# Mutating a minibinder against a bacterial 2'-5' RNA ligase

The target was the 2'-5' RNA ligase of Epibacterium ulvae, or possibly one domain of it.

Target sequence: MPSSSSVSASALFSLWLVPDAPTRETLAADILSLTCASGTAPFVPHVTLAGDLPDTSDDIAAIVQRIAAQARPIRLTVAEVAQGDQFFKSLFLRLDRSPQITQLRAHCTAFGEAIDQASFDPHISLAYGNMPKEARQEAMQAARRWVGTSIEVSAISLVQSSSETPIQDWQILHRFPLIGQD

The starting design was a helical minibinder of 94 residues: SEIKRVIRQLFEVIAKLFKLSGSSYSSDDIRSILAKAFSSDSGEDDVKEFFRIIERVQLGEGDDNDDDLEFLKSLLKKLRKALKKEAKKSSKKQ

A model of the two together, with the target as the first chain:
Amino acid sequence: MPSSSSVSASALFSLWLVPDAPTRETLAADILSLTCASGTAPFVPHVTLAGDLPDTSDDIAAIVQRIAAQARPIRLTVAEVAQGDQFFKSLFLRLDRSPQITQLRAHCTAFGEAIDQASFDPHISLAYGNMPKEARQEAMQAARRWVGTSIEVSAISLVQSSSETPIQDWQILHRFPLIGQD
Amino acid sequence: SEIKRVIRQLFEVIAKLFKLSGSSYSSDDIRSILAKAFSSDSGEDDVKEFFRIIERVQLGEGDDNDDDLEFLKSLLKKLRKALKKEAKKSSKKQ
């Protein structure tokens, strides 16, 4: 992981789907447990809808508001507990790619053609980085209680974060309610 | 900000306490450890309030207030005391 402080407040942005309460609180406790075990900083439970968006024009908030106005609150189903070898995709809940989240992701092409729809794998990370193999398997077993559950999200969050931003410096800047019509 | 600094300190102490307790990787264990450290009578209520404040700060909602800050400082003191007790138990097993 880069440790450079060059990832200042103005560098990059992300759009997150943050679960509504009370599910958010339960996920936050799980994340705290796992990050205590792995030695990384805890973070807000979220689905990354779009990441590493450049600090472009004055329009970013207006664009996000327009996107949010085109969608209703989303219900996300947990498909499985998964693991990977990327620092920021290490132990996570994989979500069903419903038409609703797929359409919402498609609207993010407003930020440029670089948004890759085919590779979109919506998920909620529970922990980042490496864990000993035994601890990871135990954590995955405990996380199975989420499989098949429904997670509701009623807003898009604009976030100052990136793969280069220290986790403790990630900051939600504004939330845009999903207020669209059916 | 001072509240964010105290929260960071809380997470550091919680991580140490969690490792010494030998707990599994579940939210039920972390809530239990915290409740015991916070109070024998009202520990579960303190855990709820702890998470409420953390969540508000992490979501960037509302202004910091002195009551929340003092509450978190009191929890930090209790956690440090609990950490000392667990560290003594660990050294006795040697």

The site centered on the target's helical stretch from Arg24 to Ala37, which mixes charged side chains with nonpolar ones such as Ala29, Leu32 and Cys36. Around it lay the target's loop residues Pro42 and Val44, the helical Ala135, Glu138, Arg145, Gln168 and Asp169, and Arg175 on a strand.

All structures and outcomes here came from prediction, and no affinity was measured. Each mutant was made from the best design so far, called the reference, and compared with it. Mutations always refer to the binder.

## 1. Ser26Asn

Ser26Asn scored level with the reference, the starting design, and was not kept. In the loop before the binder's second helix, serine had only grazed the target's Ser33. The asparagine mutant made a backbone hydrogen bond to that residue, and the binder's Arg8 settled against the target's Gln168, but neither contact brought a predicted advantage.

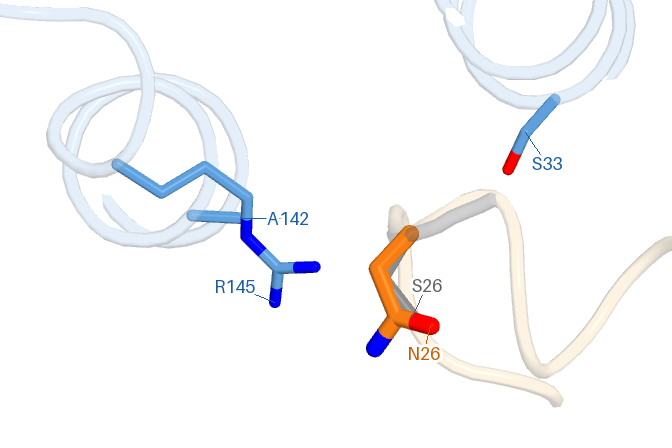
Ser26Asn near the target's Ser33, Ala142 and Arg145, with the old side chain gray, the new one orange and target residues blue. The close-ups each come from a single predicted structure, whose polar contacts are dashed; the text counts only contacts that most of the models share.

## 2. Tyr25Trp + Glu55Tyr

Tyr25Trp + Glu55Tyr underperformed in silico and was dropped. The binder's loop residue Tyr25 had lain against the target's Leu34, Ala37, Ala135, Glu138 and Ala139, whereas tryptophan kept only Leu34 and Ala139. On the third helix, tyrosine at 55 touched the target's Arg24 and Ala28 but, being uncharged, could not preserve glutamate's salt bridge to Arg24. Either loss could have contributed.

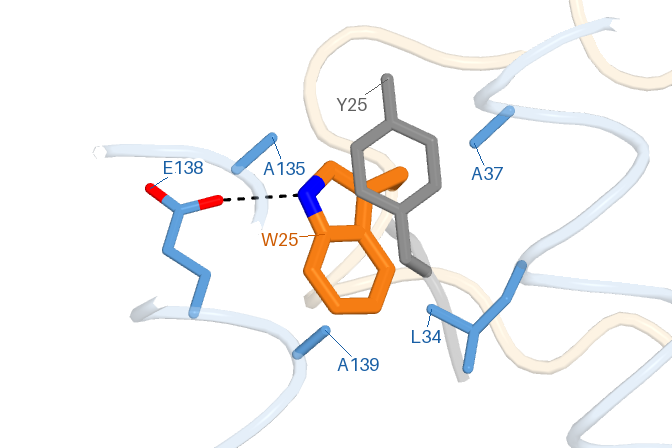
Tyr25Trp with the target's Leu34, Ala37, Ala135, Glu138 and Ala139, the old binder laid onto the new pose.

## 3. Ser26Lys

By the model, Ser26Lys was about as likely to bind as the reference, which stayed in place. Lysine found no lasting partner on the target, while the binder's Phe18 picked up the target's Ala37. With serine, asparagine and lysine faring alike, this side chain seemed to matter little.

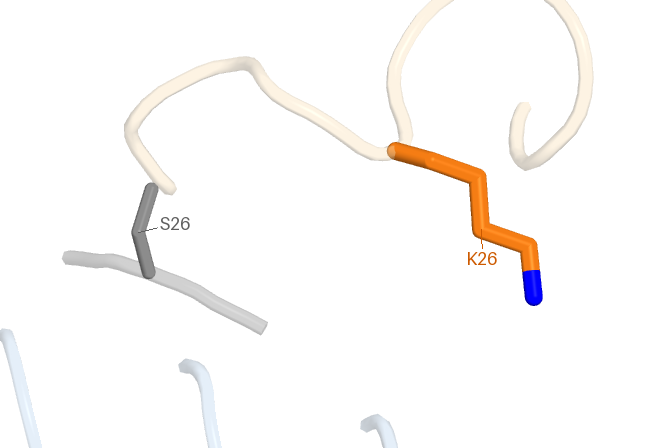
Ser26Lys, the old binder laid onto the new pose, with no target residue close enough to draw.

## 4. Phe51Asn

Phe51Asn scored far below the reference and was discarded. From the binder's third helix, the phenyl ring had covered the target's Ala29 and Leu32. The mutant yielded no reliable pose, so its contacts could not be read. A small polar amide was probably a poor substitute for a ring on this nonpolar surface.

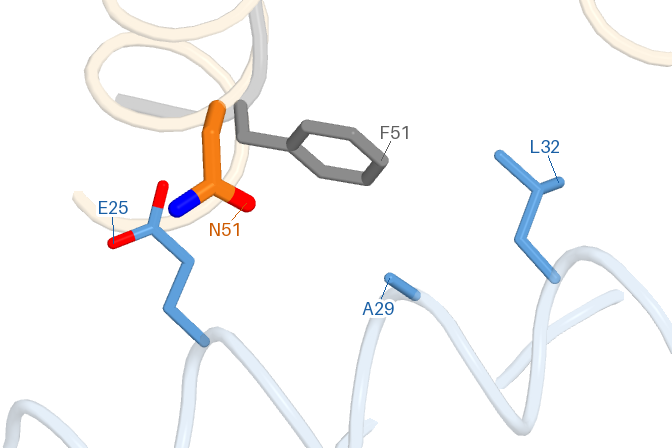
Phe51Asn with the target's Glu25, Ala29 and Leu32, the mutant laid onto the earlier design's pose.

## 5. Arg8Asp

Arg8Asp made no appreciable difference in silico and was not retained. On the binder's first helix, both arginine and aspartate merely brushed the target's Gln168. Such a marginal contact may explain why even reversing the charge was tolerated.

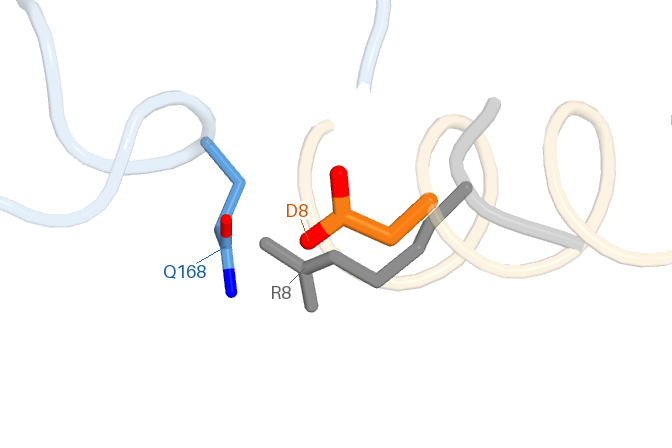
Arg8Asp beside the target's Gln168.

## 6. Ile14Thr

Ile14Thr scored on a par with the reference and was set aside. This first-helix position made only glancing contact with the target's Cys36 before and after the change, so the more polar threonine presumably had little packing to disturb. The binder's Phe18 again gained the target's Ala37, with no evident benefit.

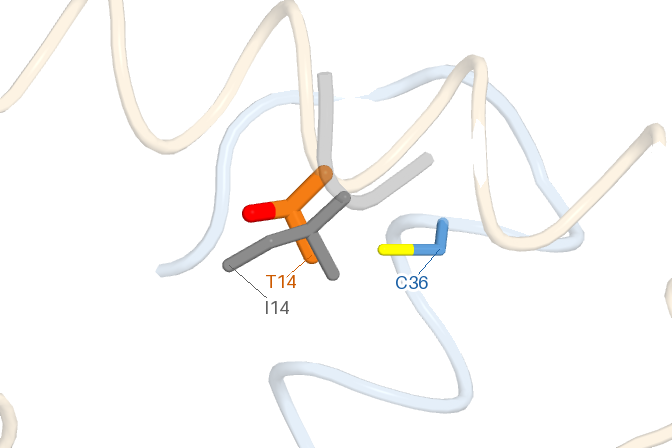
Ile14Thr beside the target's Cys36.

## 7. Glu55Asp

Glu55Asp outperformed the reference by a wide margin in silico and replaced it. Aspartate, one methylene shorter, retained both the packing and the salt bridge with the target's Arg24. It also sat near the like-charged target Glu25, and the binder's Tyr25 lost the target's Glu138 and Ala139. These contacts did not explain the gain. One possibility is that the shorter, less flexible acid held the ion pair in a better geometry.

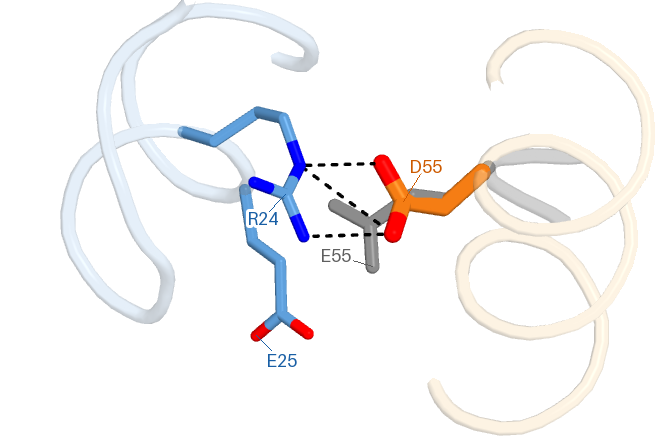
Glu55Asp with the target's Arg24 and Glu25.

## 8. Arg8Phe

Arg8Phe scored about the same as the new reference and was not adopted. In that reference, the binder's Arg8 rested on the target's Gln168, hydrogen-bonded to its backbone and formed a salt bridge with Asp169. Phenylalanine kept only the packing on Gln168. The polar contacts therefore appeared dispensable, in keeping with the earlier tolerance of aspartate.

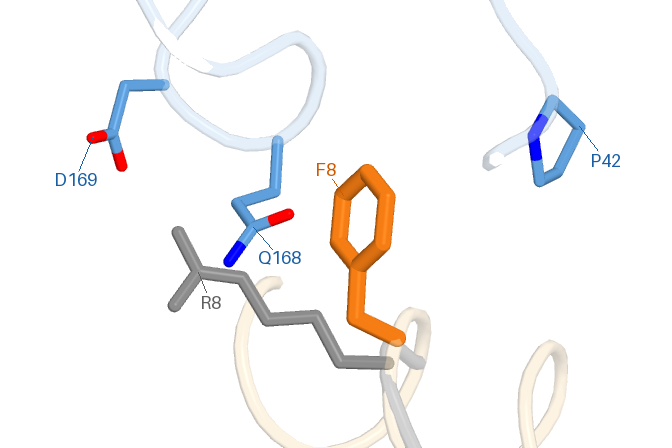
Arg8Phe with the target's Pro42, Gln168 and Asp169.

## 9. Ile30Met

Ile30Met was more likely to bind, by the model, and became the reference. On the binder's second helix, isoleucine had contacted the target's Leu32 and Ser33. Methionine kept both and also reached Ala29, while the binder's Tyr25 gained a backbone hydrogen bond to Ser33. A flexible nonpolar chain without isoleucine's branch at the beta carbon may have fitted the target helix more easily.

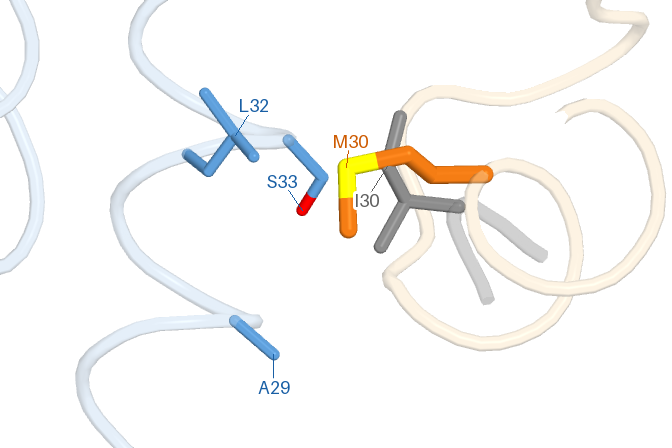
Ile30Met with the target's Ala29, Leu32 and Ser33.

## 10. Ala15Pro + Met30Leu

Ala15Pro + Met30Leu scored above the reference, and both mutations were carried forward. In the first helix, alanine had touched only the target's Cys36, whereas proline reached Thr35 as well. The neighboring binder residue Ile14 now met the target's Leu32. Leucine at 30 held the target's Leu32 and Ser33 but gave up Ala29.

Proline usually strains a helix, and a local adjustment might have brought this one closer to the target. Neither mutation was tested alone, so the credit could not be divided.

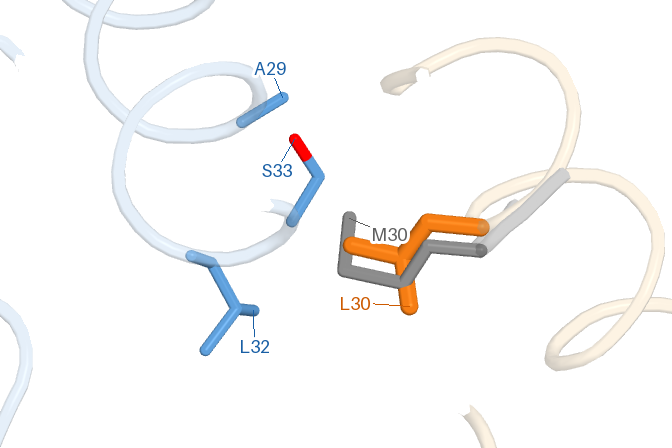
Met30Leu with the target's Ala29, Leu32 and Ser33.

## 11. Tyr25Asn

Tyr25Asn scored below the reference and was rejected. The binder's tyrosine had spread over the target's Cys36, Ala37 and Ala135. Asparagine preserved the backbone hydrogen bond to Ser33, touched Leu34 and hydrogen-bonded to the backbone of Ala135, but lost the ring's packing. The binder's Ile14 and Pro15 also let go of the target's Leu32 and Thr35, respectively. An extra hydrogen bond apparently could not replace broad aromatic coverage.

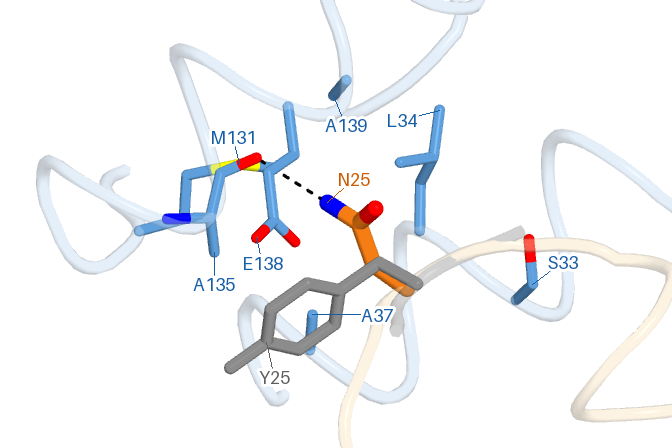
Tyr25Asn among target residues including Ser33, Leu34, Ala37 and Ala135.

## 12. Phe51Met

By the model, Phe51Met was much less likely to bind, and phenylalanine stayed. Methionine contacted the target's Ala28 and Ala29 but missed Leu32. The first-helix contacts from Ile14 to the target's Leu32 and from Pro15 to its Thr35 disappeared, and the backbone hydrogen bond to the target's Ser33 shifted from binder Tyr25 to Ser26. Taken with the asparagine mutant, this suggested that nonpolar character alone was insufficient and that the ring's size and shape mattered.

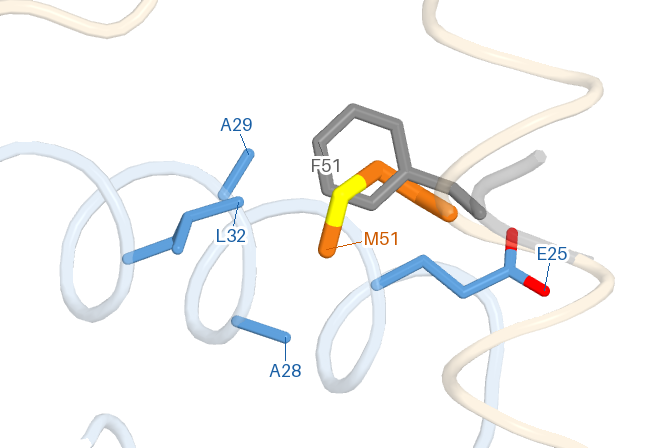
Phe51Met with the target's Glu25, Ala28, Ala29 and Leu32.

## 13. Arg52Lys

Arg52Lys performed much like the reference in silico and was not kept. Both side chains, on the binder's third helix, only skimmed the target's Glu25. The swap preserved the positive charge, so it did not reveal whether that charge mattered.

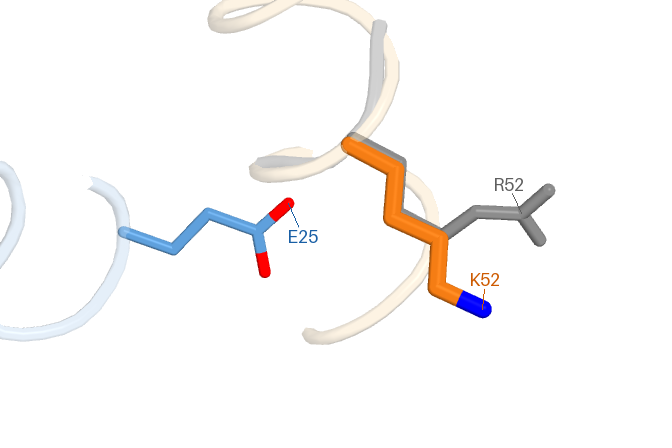
Arg52Lys beside the target's Glu25.

## 14. Arg31Glu

Arg31Glu underperformed the reference in silico and was abandoned. From the second helix, arginine had lightly touched the target's Glu25, Thr26 and Ala29, while glutamate grazed only Ala29. The binder's Ser27 gained a backbone hydrogen bond to the target's Ser33, but Ile14 and Pro15 again lost the target's Leu32 and Thr35. Such faint direct contacts explained little. The new negative charge may have been unwelcome near the target's acidic Glu25 and Asp30.

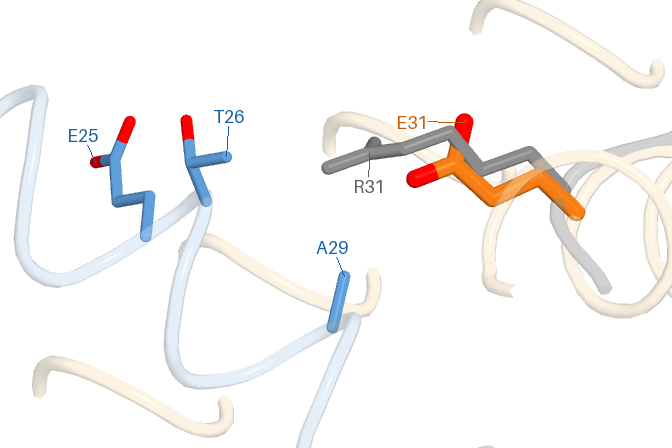
Arg31Glu with the target's Glu25, Thr26 and Ala29.

## 15. Lys19Asn + Leu30Val

Lys19Asn + Leu30Val scored far below the reference, and neither mutation was retained. On the first helix, asparagine packed against the target's Cys36, which lysine had scarcely reached. Valine at 30 touched the target's Ala29 and Ser33 but not Leu32.

The binder's Phe18 traded the target's Cys36 for Leu32. Its Tyr25 gained the target's Leu34 and Ala139 while losing Cys36 and the hydrogen bond to Ser33. Short, beta-branched valine may have underfilled the space beside Leu32, although an effect of the asparagine could not be excluded.

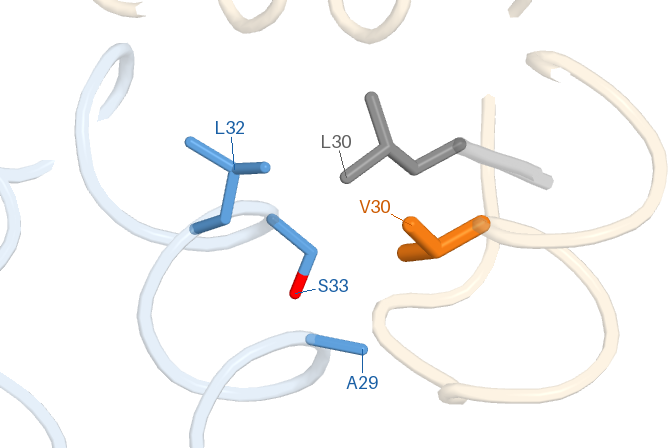
Leu30Val with the target's Ala29, Leu32 and Ser33.

## 16. Tyr25Arg + Asp55Trp

Tyr25Arg + Asp55Trp underperformed heavily in silico, leaving the reference unchanged. Arginine at 25 kept the backbone hydrogen bond to the target's Ser33 and the contact with Ala37, but lost Cys36 and Ala135. Tryptophan at 55 spread across the target's Glu25, Ala28, Val44 and Pro45, giving up Arg24 and its salt bridge. The binder's Ile14 and Pro15 lost the target's Leu32 and Thr35 as well. The tyrosine ring and the ion pair went together, so their shares of the decline could not be separated.

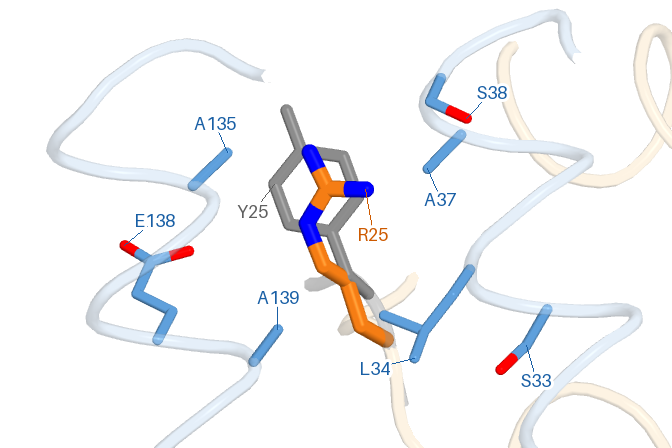
Tyr25Arg among target residues including Ser33, Leu34, Ala37 and Ala135.

## The final design and what the target wants

The best design was mutant 10, which differed from the start by Ala15Pro + Ile30Leu + Glu55Asp. It scored far above the starting design, and its interface was predicted with confidence.

Final sequence: SEIKRVIRQLFEVIPKLFKLSGSSYSSDDLRSILAKAFSSDSGEDDVKEFFRIIDRVQLGEGDDNDDDLEFLKSLLKKLRKALKKEAKKSSKKQ

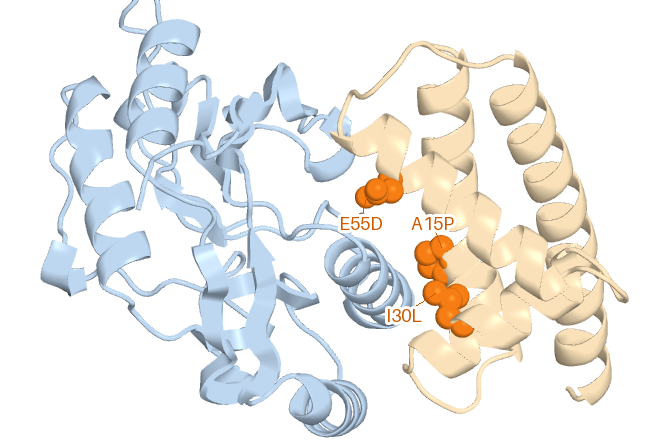
The final complex, with the target pale blue, the binder pale orange and the side chains that differ from the start as orange spheres.

The predictions favored nonpolar coverage of the target helix around Ala29, Leu32 and Cys36. Binder position 51 needed phenylalanine among the residues tried, with both asparagine and methionine faring far worse. Position 30 favored a nonpolar side chain long enough to reach the target's Leu32: methionine, or leucine together with Pro15. Position 25 favored tyrosine across the target's Cys36, Ala37 and Ala135. The binder's Phe11 and Phe18 completed this surface but were never mutated.

Among the charged positions, the model preferred aspartate at binder position 55, paired with the target's Arg24, and arginine over glutamate at 31. The binder's Ser27 and Glu61 also made polar contacts, with the target's Asp30 and Arg175 respectively, though their value was untested. Binder positions 8, 14, 26 and 52 tolerated the substitutions tried.

The predictions argued against replacing the rings at binder positions 51 and 25 or placing an acid at 31. Less certainly, since these came only in double mutants, they disfavored valine at 30 and bulky aromatics in place of the acid at 55.